# Mutating a minibinder against a Desulfobulbus alkaliphilus response regulator

The target is a response regulator from Desulfobulbus alkaliphilus.

Target sequence: MRILLVDDEEELVSAMAERLTLRGLSVDWARTAEQALEMVQYRDYEVAVVDIKMPKVSGLELKKRLEAIRPSLRFIFMSGHKSANVLADTQGELSDSNYYLLKPLDINHLLYKINELTSGSGR

Starting minibinder: PPSPAERRAIARRLERILRAVFAGSGAYPDPPTALVIVLRFRRRNPGASLEDAYRRVVRIVRRVMAR

Predicted complex (target, then binder):
Amino acid sequence: MRILLVDDEEELVSAMAERLTLRGLSVDWARTAEQALEMVQYRDYEVAVVDIKMPKVSGLELKKRLEAIRPSLRFIFMSGHKSANVLADTQGELSDSNYYLLKPLDINHLLYKINELTSGSGR
Amino acid sequence: PPSPAERRAIARRLERILRAVFAGSGAYPDPPTALVIVLRFRRRNPGASLEDAYRRVVRIVRRVMAR
């Protein structure tokens, strides 16, 4: 299973990728929306784990662009500590098949959500 | 390179620091993930103290949490 992590905080995202790789996943990571868009041209990913608030291009905007290239790609969004009201404001764009995780992430919780998205009907 | 015992001690201190800084939030980084950040920082910055590495982790987490 191949996962794409997208977060402009390189030290965090690369550490998360290392942890997930040790758990048996194939993980690539990107620091920018432009890098993520380029990477999906060359590889198939099953799940993208995307930071909602990034410079220049939000995670929600990136989702729209990635879906145009890879319609079957599933999404998990990461948001900051004060996420509930912000995520509620965007709820119409974040369907039932997408998940929210608070940053910084518990790797076990992230693995659970990844497996949930890829093992079932998607709900 | 730090011993397994030293790694466990760093991870325990990281958990205490992050819990203290982010008390009430209910979220803080996985201590093993924070340990990876500390060890990479020290390797890339051999003159830095452990305290410098802990400050780096806290700064990263605060920046992430503010978004």
């Amino acid at each position: 299973m191949r996962i794409l992590l997208v977060d402009d905080e390189e030290e965090l995202v690369s550490a998360m990728a290392e942890r997930l790789t040790l758990r048996g996943l194939s993980v690539d990571w990107a620091r920018t929306a432009e890098q993520a868009l380029e990477m999906v041209q060359y590889r198939d990913y099953e799940v993208a784990v995307v930071d909602i608030k990034m410079p220049k291009v939000s995670g929600l905007e990136l989702k729209k662009r990635l879906e145009a290239i890879r319609p079957s790609l599933r999404f998990i969004f990461m948001s900051g500590h004060k996420s509930a009201n912000v995520l509620a404001d965007t709820q119409g764009e974040l369907s039932d098949s997408n998940y929210y995780l608070l940053k910084p992430l518990d790797i076990n919780h992230l693995l659970y959500k990844i497996n949930e998205l890829t093992s079932g009907s998607g709900r | 390179p730090p011993s397994p015992a030293e790694r466990r001690a760093i991870a325990r201190r990281l958990e205490r620091i992050l819990r203290a800084v982010f008390a009430g939030s209910g979220a803080y980084p996985d201590p093993p993930t924070a340990l990876v950040i500390v060890l990479r920082f020290r390797r890339r910055n051999p003159g830095a103290s452990l305290e410098d590495a802990y400050r780096r982790v806290v700064r990263i987490v605060r920046r992430v949490m503010a978004r």

All structures and effects described here were computed, not measured.

## 1. Ala27 to Phe and Ile60 to Phe

This variant ranked far worse than the starting design. In the binder, loop residue Ala27 had made no lasting contact, while Ile60 in helix 3 had rested against the target's Glu9 and Glu11. The double mutant could not be placed reliably, and either bulky ring might have been responsible.

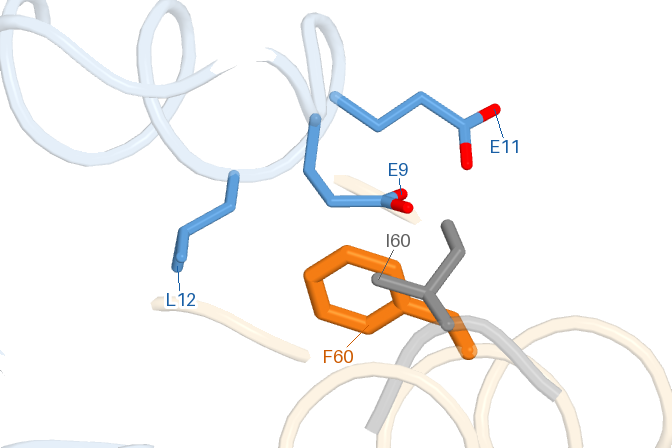
Ile60 to Phe beside Glu9, Glu11 and Leu12, with the old side chain gray, the new one orange and target residues blue. These views use one predicted model apiece and draw its polar contacts as dashes; the description keeps to bonds found in a majority of the models.

## 2. Arg40 to Tyr

Tyrosine at this helix 2 position gave a poorer predicted binder. Arg40 had hydrogen-bonded to the side chain and backbone of target Ser14 and formed a salt bridge with Glu18. The variant's placement was uncertain, perhaps because a neutral ring cannot replace that charged anchor.

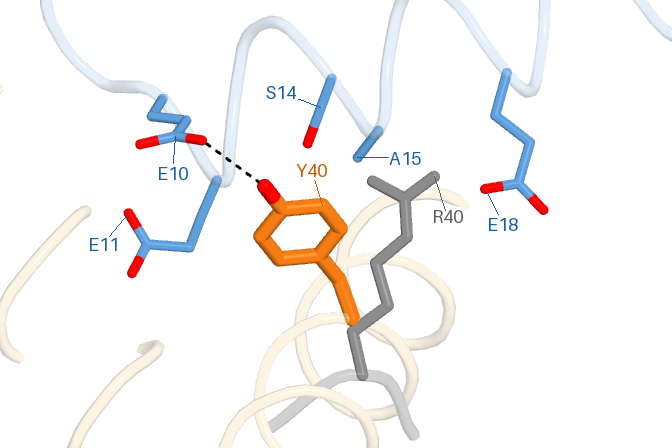
Arg40 to Tyr near the target's Glu11, Ser14, Ala15 and Glu18.

## 3. Arg63 to His

The ranking hardly moved with this helix 3 mutation, and it was not kept. Arg63 had formed a salt bridge with target Glu9, which the shorter histidine only grazed. That bridge apparently contributed little.

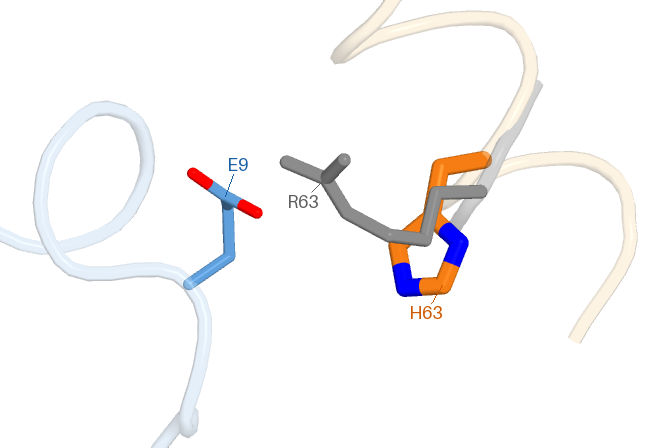
Arg63 to His with the target's Glu9.

## 4. Pro32 to Leu

This variant ranked better and became the working design. Both side chains lay against target Arg19 from helix 2, but with leucine present, the binder's Asp30 gained a hydrogen bond to the backbone of target Ile107. Replacing the rigid proline may have let the adjoining loop settle more favorably.

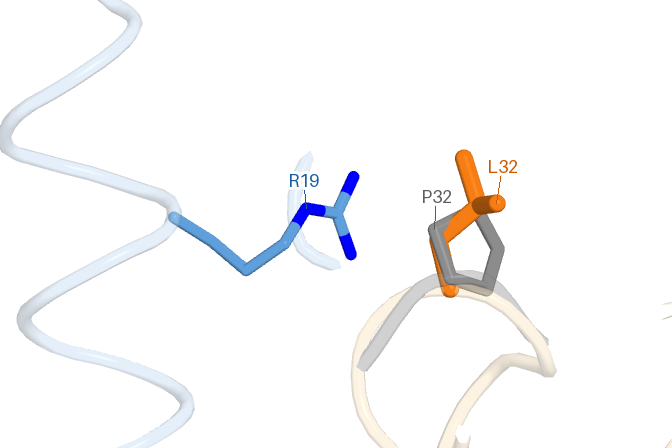
Pro32 to Leu with the target's Arg19.

## 5. Met65 to Arg

Arginine here made a better predicted binder and was carried forward. Met65, in helix 3, had no persistent contact, whereas arginine brushed the target's His81, Lys82 and Pro104. Such light contacts do not fully explain the gain.

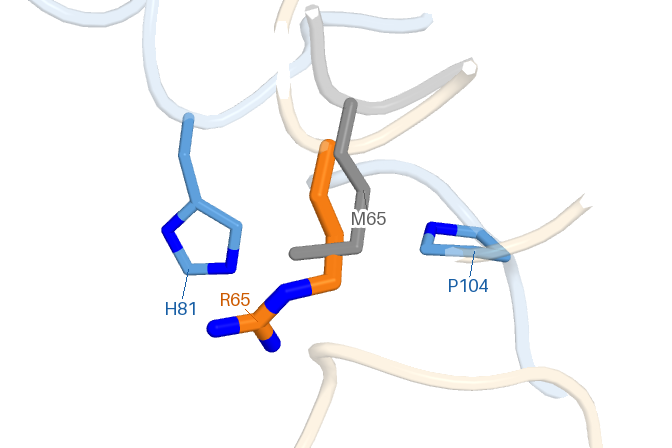
Met65 to Arg near the target's His81 and Pro104.

## 6. Arg62 to Glu

The charge reversal ranked worse than the working design. Neither side chain at this helix 3 position held a contact with the target, so direct interactions do not account for the loss.

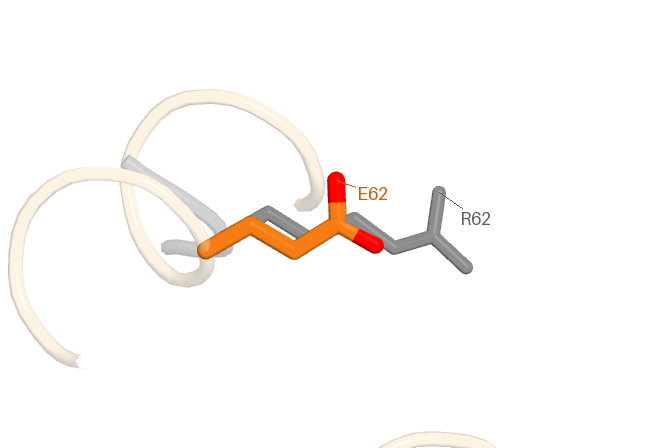
Arg62 to Glu, with no target residue close enough to draw.

## 7. Asp30 to Glu and Arg40 to Glu

Together these produced a poorer predicted binder. Glu30 kept the loop's salt bridge to target Arg19 but lost the hydrogen bond to Ile107 and the contact with Asp106. Glu40 gave up arginine's bonds to target Ser14 and Glu18, and the binder's Thr33 came away from Ala15. An acid facing Glu18 was a plausible liability, although the two mutations' effects could not be separated.

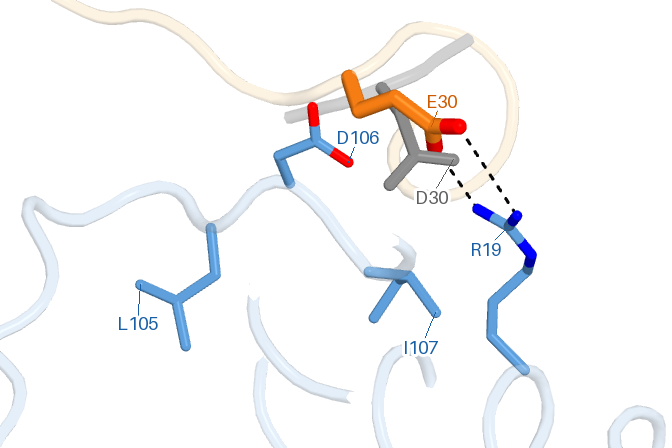
Asp30 to Glu near the target's Arg19, Asp106 and Ile107.

## 8. Arg65 to Lys and Arg67 to Thr

The pair ranked worse. Lys65 packed against target Pro104, which arginine had only skimmed. In the working design, the terminal Arg67 formed salt bridges with the target's Asp7, Asp8 and Asp51 and used its backbone to hydrogen-bond with Lys82 and Ser83. Threonine made only glancing contacts. Losing the charge at this acidic cluster may have outweighed any gain from lysine.

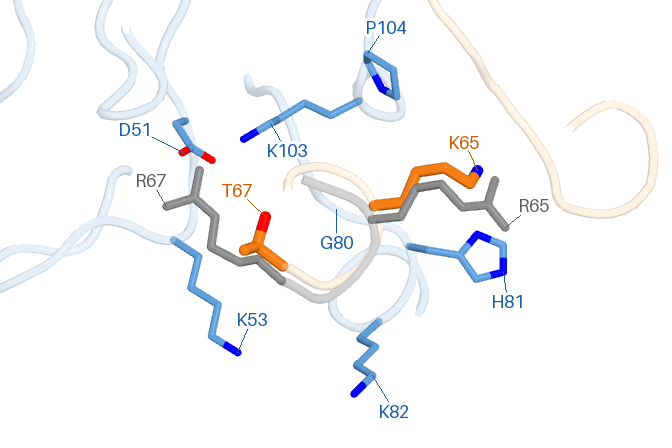
Arg67 to Thr and Arg65 to Lys near the target's Asp51, Lys53, Lys82 and Pro104.

## 9. Ala27 to Ile

Isoleucine in this loop was a step down in the ranking. Ala27 had lightly touched the target's His81 and Pro104, and isoleucine packed against Leu102 and Pro104. The added hydrophobic contact looked favorable and left the decline unexplained.

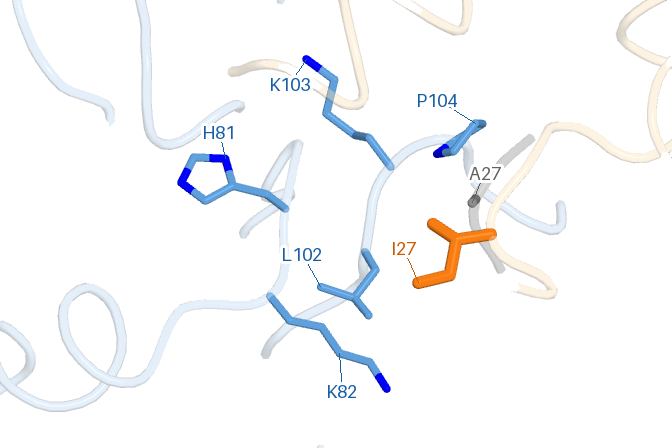
Ala27 to Ile near the target's His81, Leu102 and Pro104.

## 10. Thr33 to Trp

The result was a far poorer predicted binder. Thr33, in helix 2, had sat against target Ala15 and hydrogen-bonded to Arg19. No dependable binding arrangement emerged with tryptophan, suggesting that the site suited a small, polar side chain.

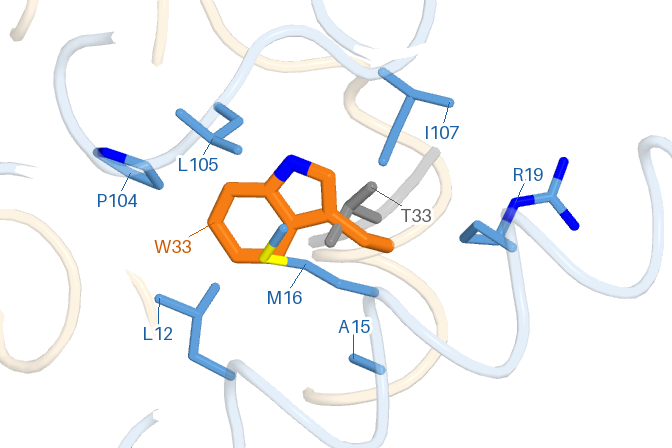
Thr33 to Trp among the target's Leu12, Ala15, Met16 and Arg19.

## 11. Tyr28 to Trp and Thr33 to Glu

This combination ranked far worse. The binder's loop residue Tyr28 had just reached target Pro104, and the variant's position on the target became uncertain. Glu33 might have paired with target Arg19, but it also brought a charge toward hydrophobic residues. The larger ring at position 28 could also have been at fault.

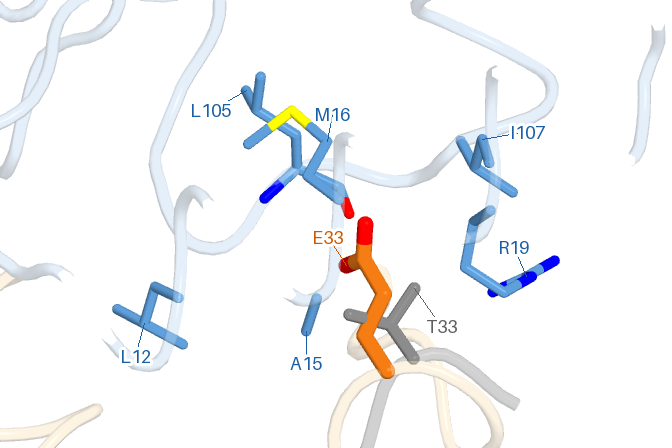
Thr33 to Glu among the target's Leu12, Ala15, Met16 and Arg19.

## 12. Ala27 to Asp and Thr33 to Ile

These mutations gave a poorer predicted binder. Asp27 only skirted the target's His81 and Leu102 to Pro104. Ile33 packed against target Ala15, Met16, Arg19 and Ile107 but lacked threonine's hydrogen bond. The binder's Asp30 also lost its salt bridge to Arg19, and its Ile37 left target Leu12. Broader packing may not have repaid the lost polar bonds, though neither mutation was tested alone.

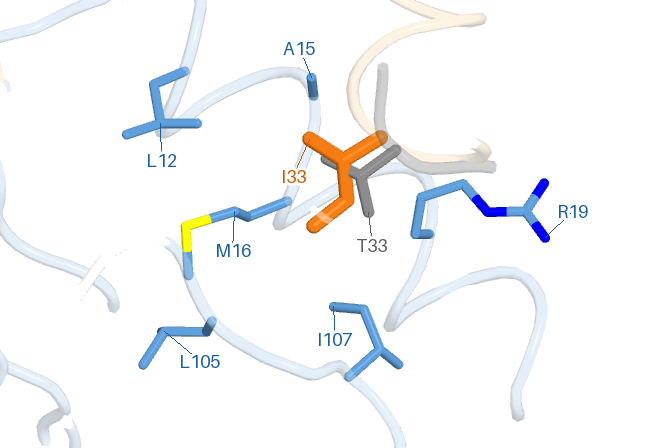
Thr33 to Ile near the target's Ala15, Met16, Arg19 and Ile107.

## 13. Arg65 to Tyr and Arg67 to Gln

The variant ranked far worse and had no reliable placement. It removed both Arg65, near the target's His81 and Pro104, and the Arg67 charge that had engaged the target's aspartates. This was consistent with a need for a positive residue at position 67, but tyrosine could have contributed.

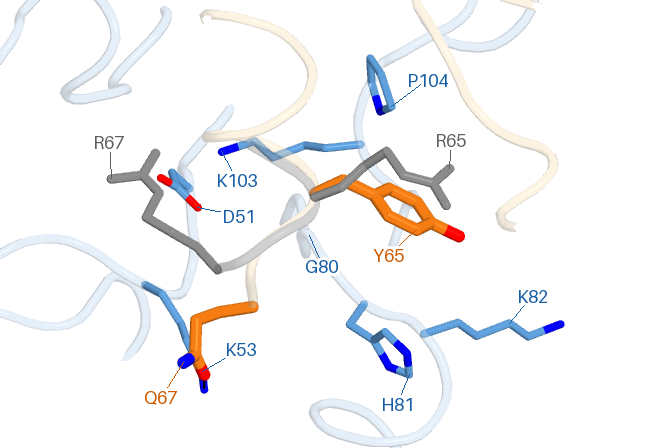
Arg67 to Gln and Arg65 to Tyr near the target's Asp51, His81, Lys82 and Pro104.

## 14. Ala66 to Arg

Predicted binding was essentially unchanged, so the working design kept alanine. At the end of helix 3, Ala66 had faintly touched target Lys82, and arginine found no steady partner.

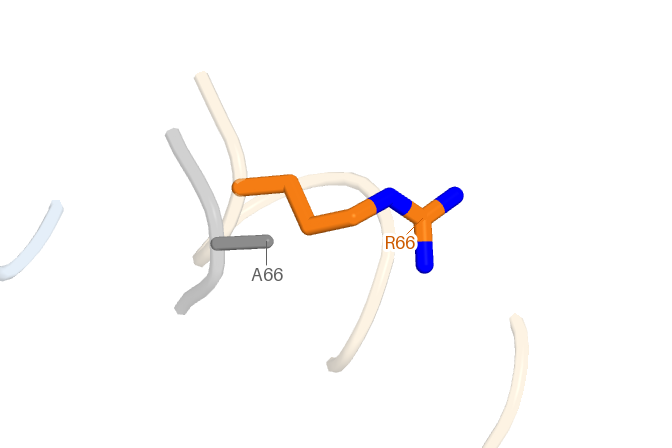
Ala66 to Arg, with no target residue near enough to show.

## 15. Ile60 to Asn

Asparagine made a far poorer predicted binder. Ile60 had packed against the target's Glu9 and Glu11, and without it the complex could not be modelled with confidence. Despite those acidic neighbors, the position seemed to favor isoleucine's branched, nonpolar shape, which the earlier phenylalanine also lacked.

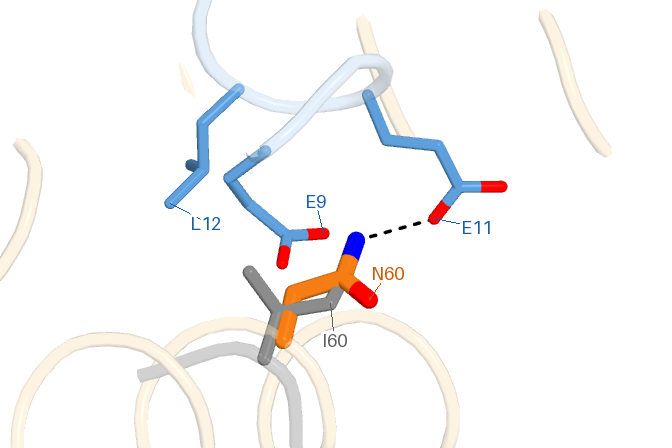
Ile60 to Asn beside the target's Glu9, Glu11 and Leu12.

## 16. Val61 to Phe

This helix 3 mutation ranked better and entered the working design. Valine had scarcely reached target Pro104, whereas phenylalanine packed against it, as aromatic rings often do with proline. The binder's Arg65 gained packing against target Leu102 and hydrogen bonds to the backbones of His81 and Lys103. These gains apparently outweighed the contacts lost between binder Ile37 and target Leu12, and between binder Arg67 and target Asp7.

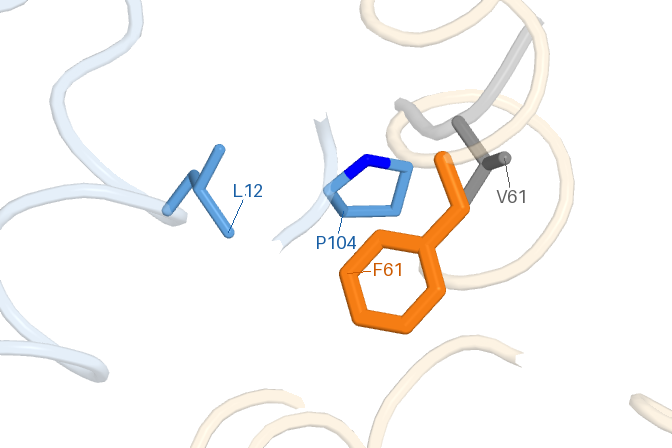
Val61 to Phe with the target's Leu12 and Pro104.

## 17. Thr33 to Leu

On its own, leucine ranked worse. It packed against the target's Leu12, Ala15 and Met16 but could not hydrogen-bond to Arg19. As every replacement tried here was larger and lacked threonine's hydroxyl, either size or that bond could explain the preference.

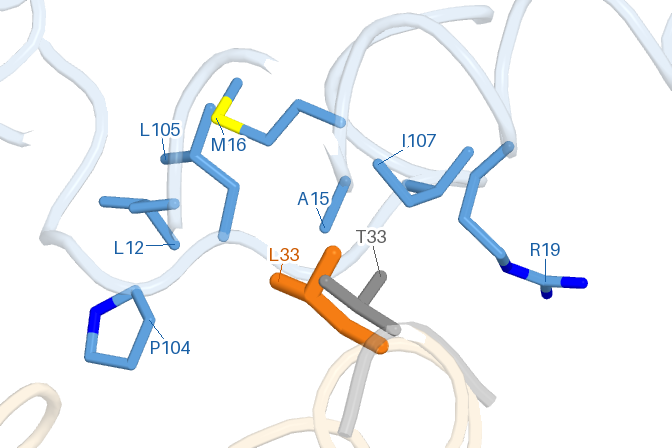
Thr33 to Leu among the target's Leu12, Ala15, Met16 and Arg19.

## 18. Ala27 to Pro and Arg56 to His

The two mutations yielded a better predicted binder and were kept. Ala27 by now had no steady contact, and proline just touched target Leu102. In helix 3, His56 replaced arginine's salt bridge to target Glu11 with a hydrogen bond, while the binder's Arg44 formed a new bridge to Glu11. Binder Ser25 gained a backbone hydrogen bond to target His81, although Arg67 lost its bridge to Asp51. Proline may have stiffened the loop, but neither mutation could be credited alone.

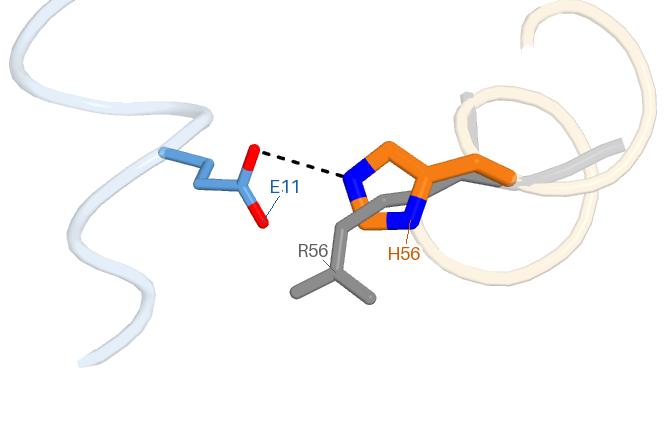
Arg56 to His with the target's Glu11.

## The final design

The best design combined Ala27 to Pro, Pro32 to Leu, Arg56 to His, Val61 to Phe and Met65 to Arg. It ranked far better than the start, with a confidently predicted interface.

Final sequence: PPSPAERRAIARRLERILRAVFAGSGPYPDPLTALVIVLRFRRRNPGASLEDAYRHVVRIFRRVRAR

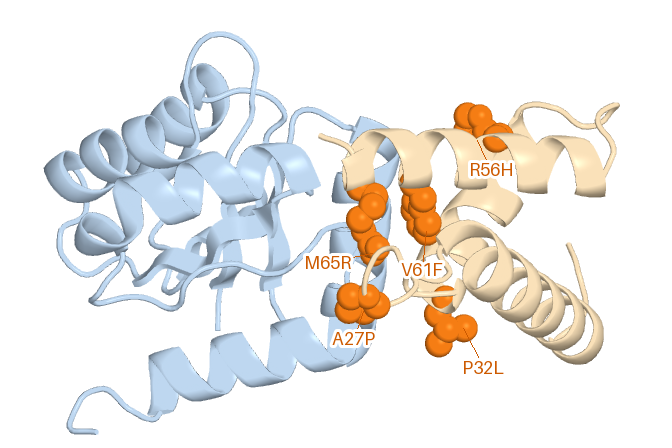
The final complex, with the target pale blue, the binder pale orange and the mutated side chains as orange spheres.

## What the predictions favor

Along the target helix running from Glu11 to Arg19, the predictions favored polar anchors around a nonpolar center. Binder Arg40 held Ser14 and Glu18, while Arg44 and His56 engaged Glu11. Asp30, Leu32 and the small, hydroxyl-bearing Thr33 met Arg19, and Val36 and Ile37 covered Ala15.

From helix 3, the target favored a branched hydrophobic residue at position 60 against Glu11 and an aromatic ring at 61 against Pro104, with Val64 packed on Leu12. Arg65 lay along His81 and Leu102 to Pro104. A positive Arg67 paired with target Asp8, and the binder's terminal backbone bonded to Lys82 and Ser83.

The predictions argued against enlarging Thr33, making position 60 polar, reversing the charge at 62 and, less certainly because of paired mutations, removing Arg67. Variants lacking Arg40 also fell behind, whereas positions 63 and 66 tolerated the mutations tried. Extra hydrophobic contact was not enough by itself: isoleucine at 27 and leucine at 33 both packed more and ranked worse.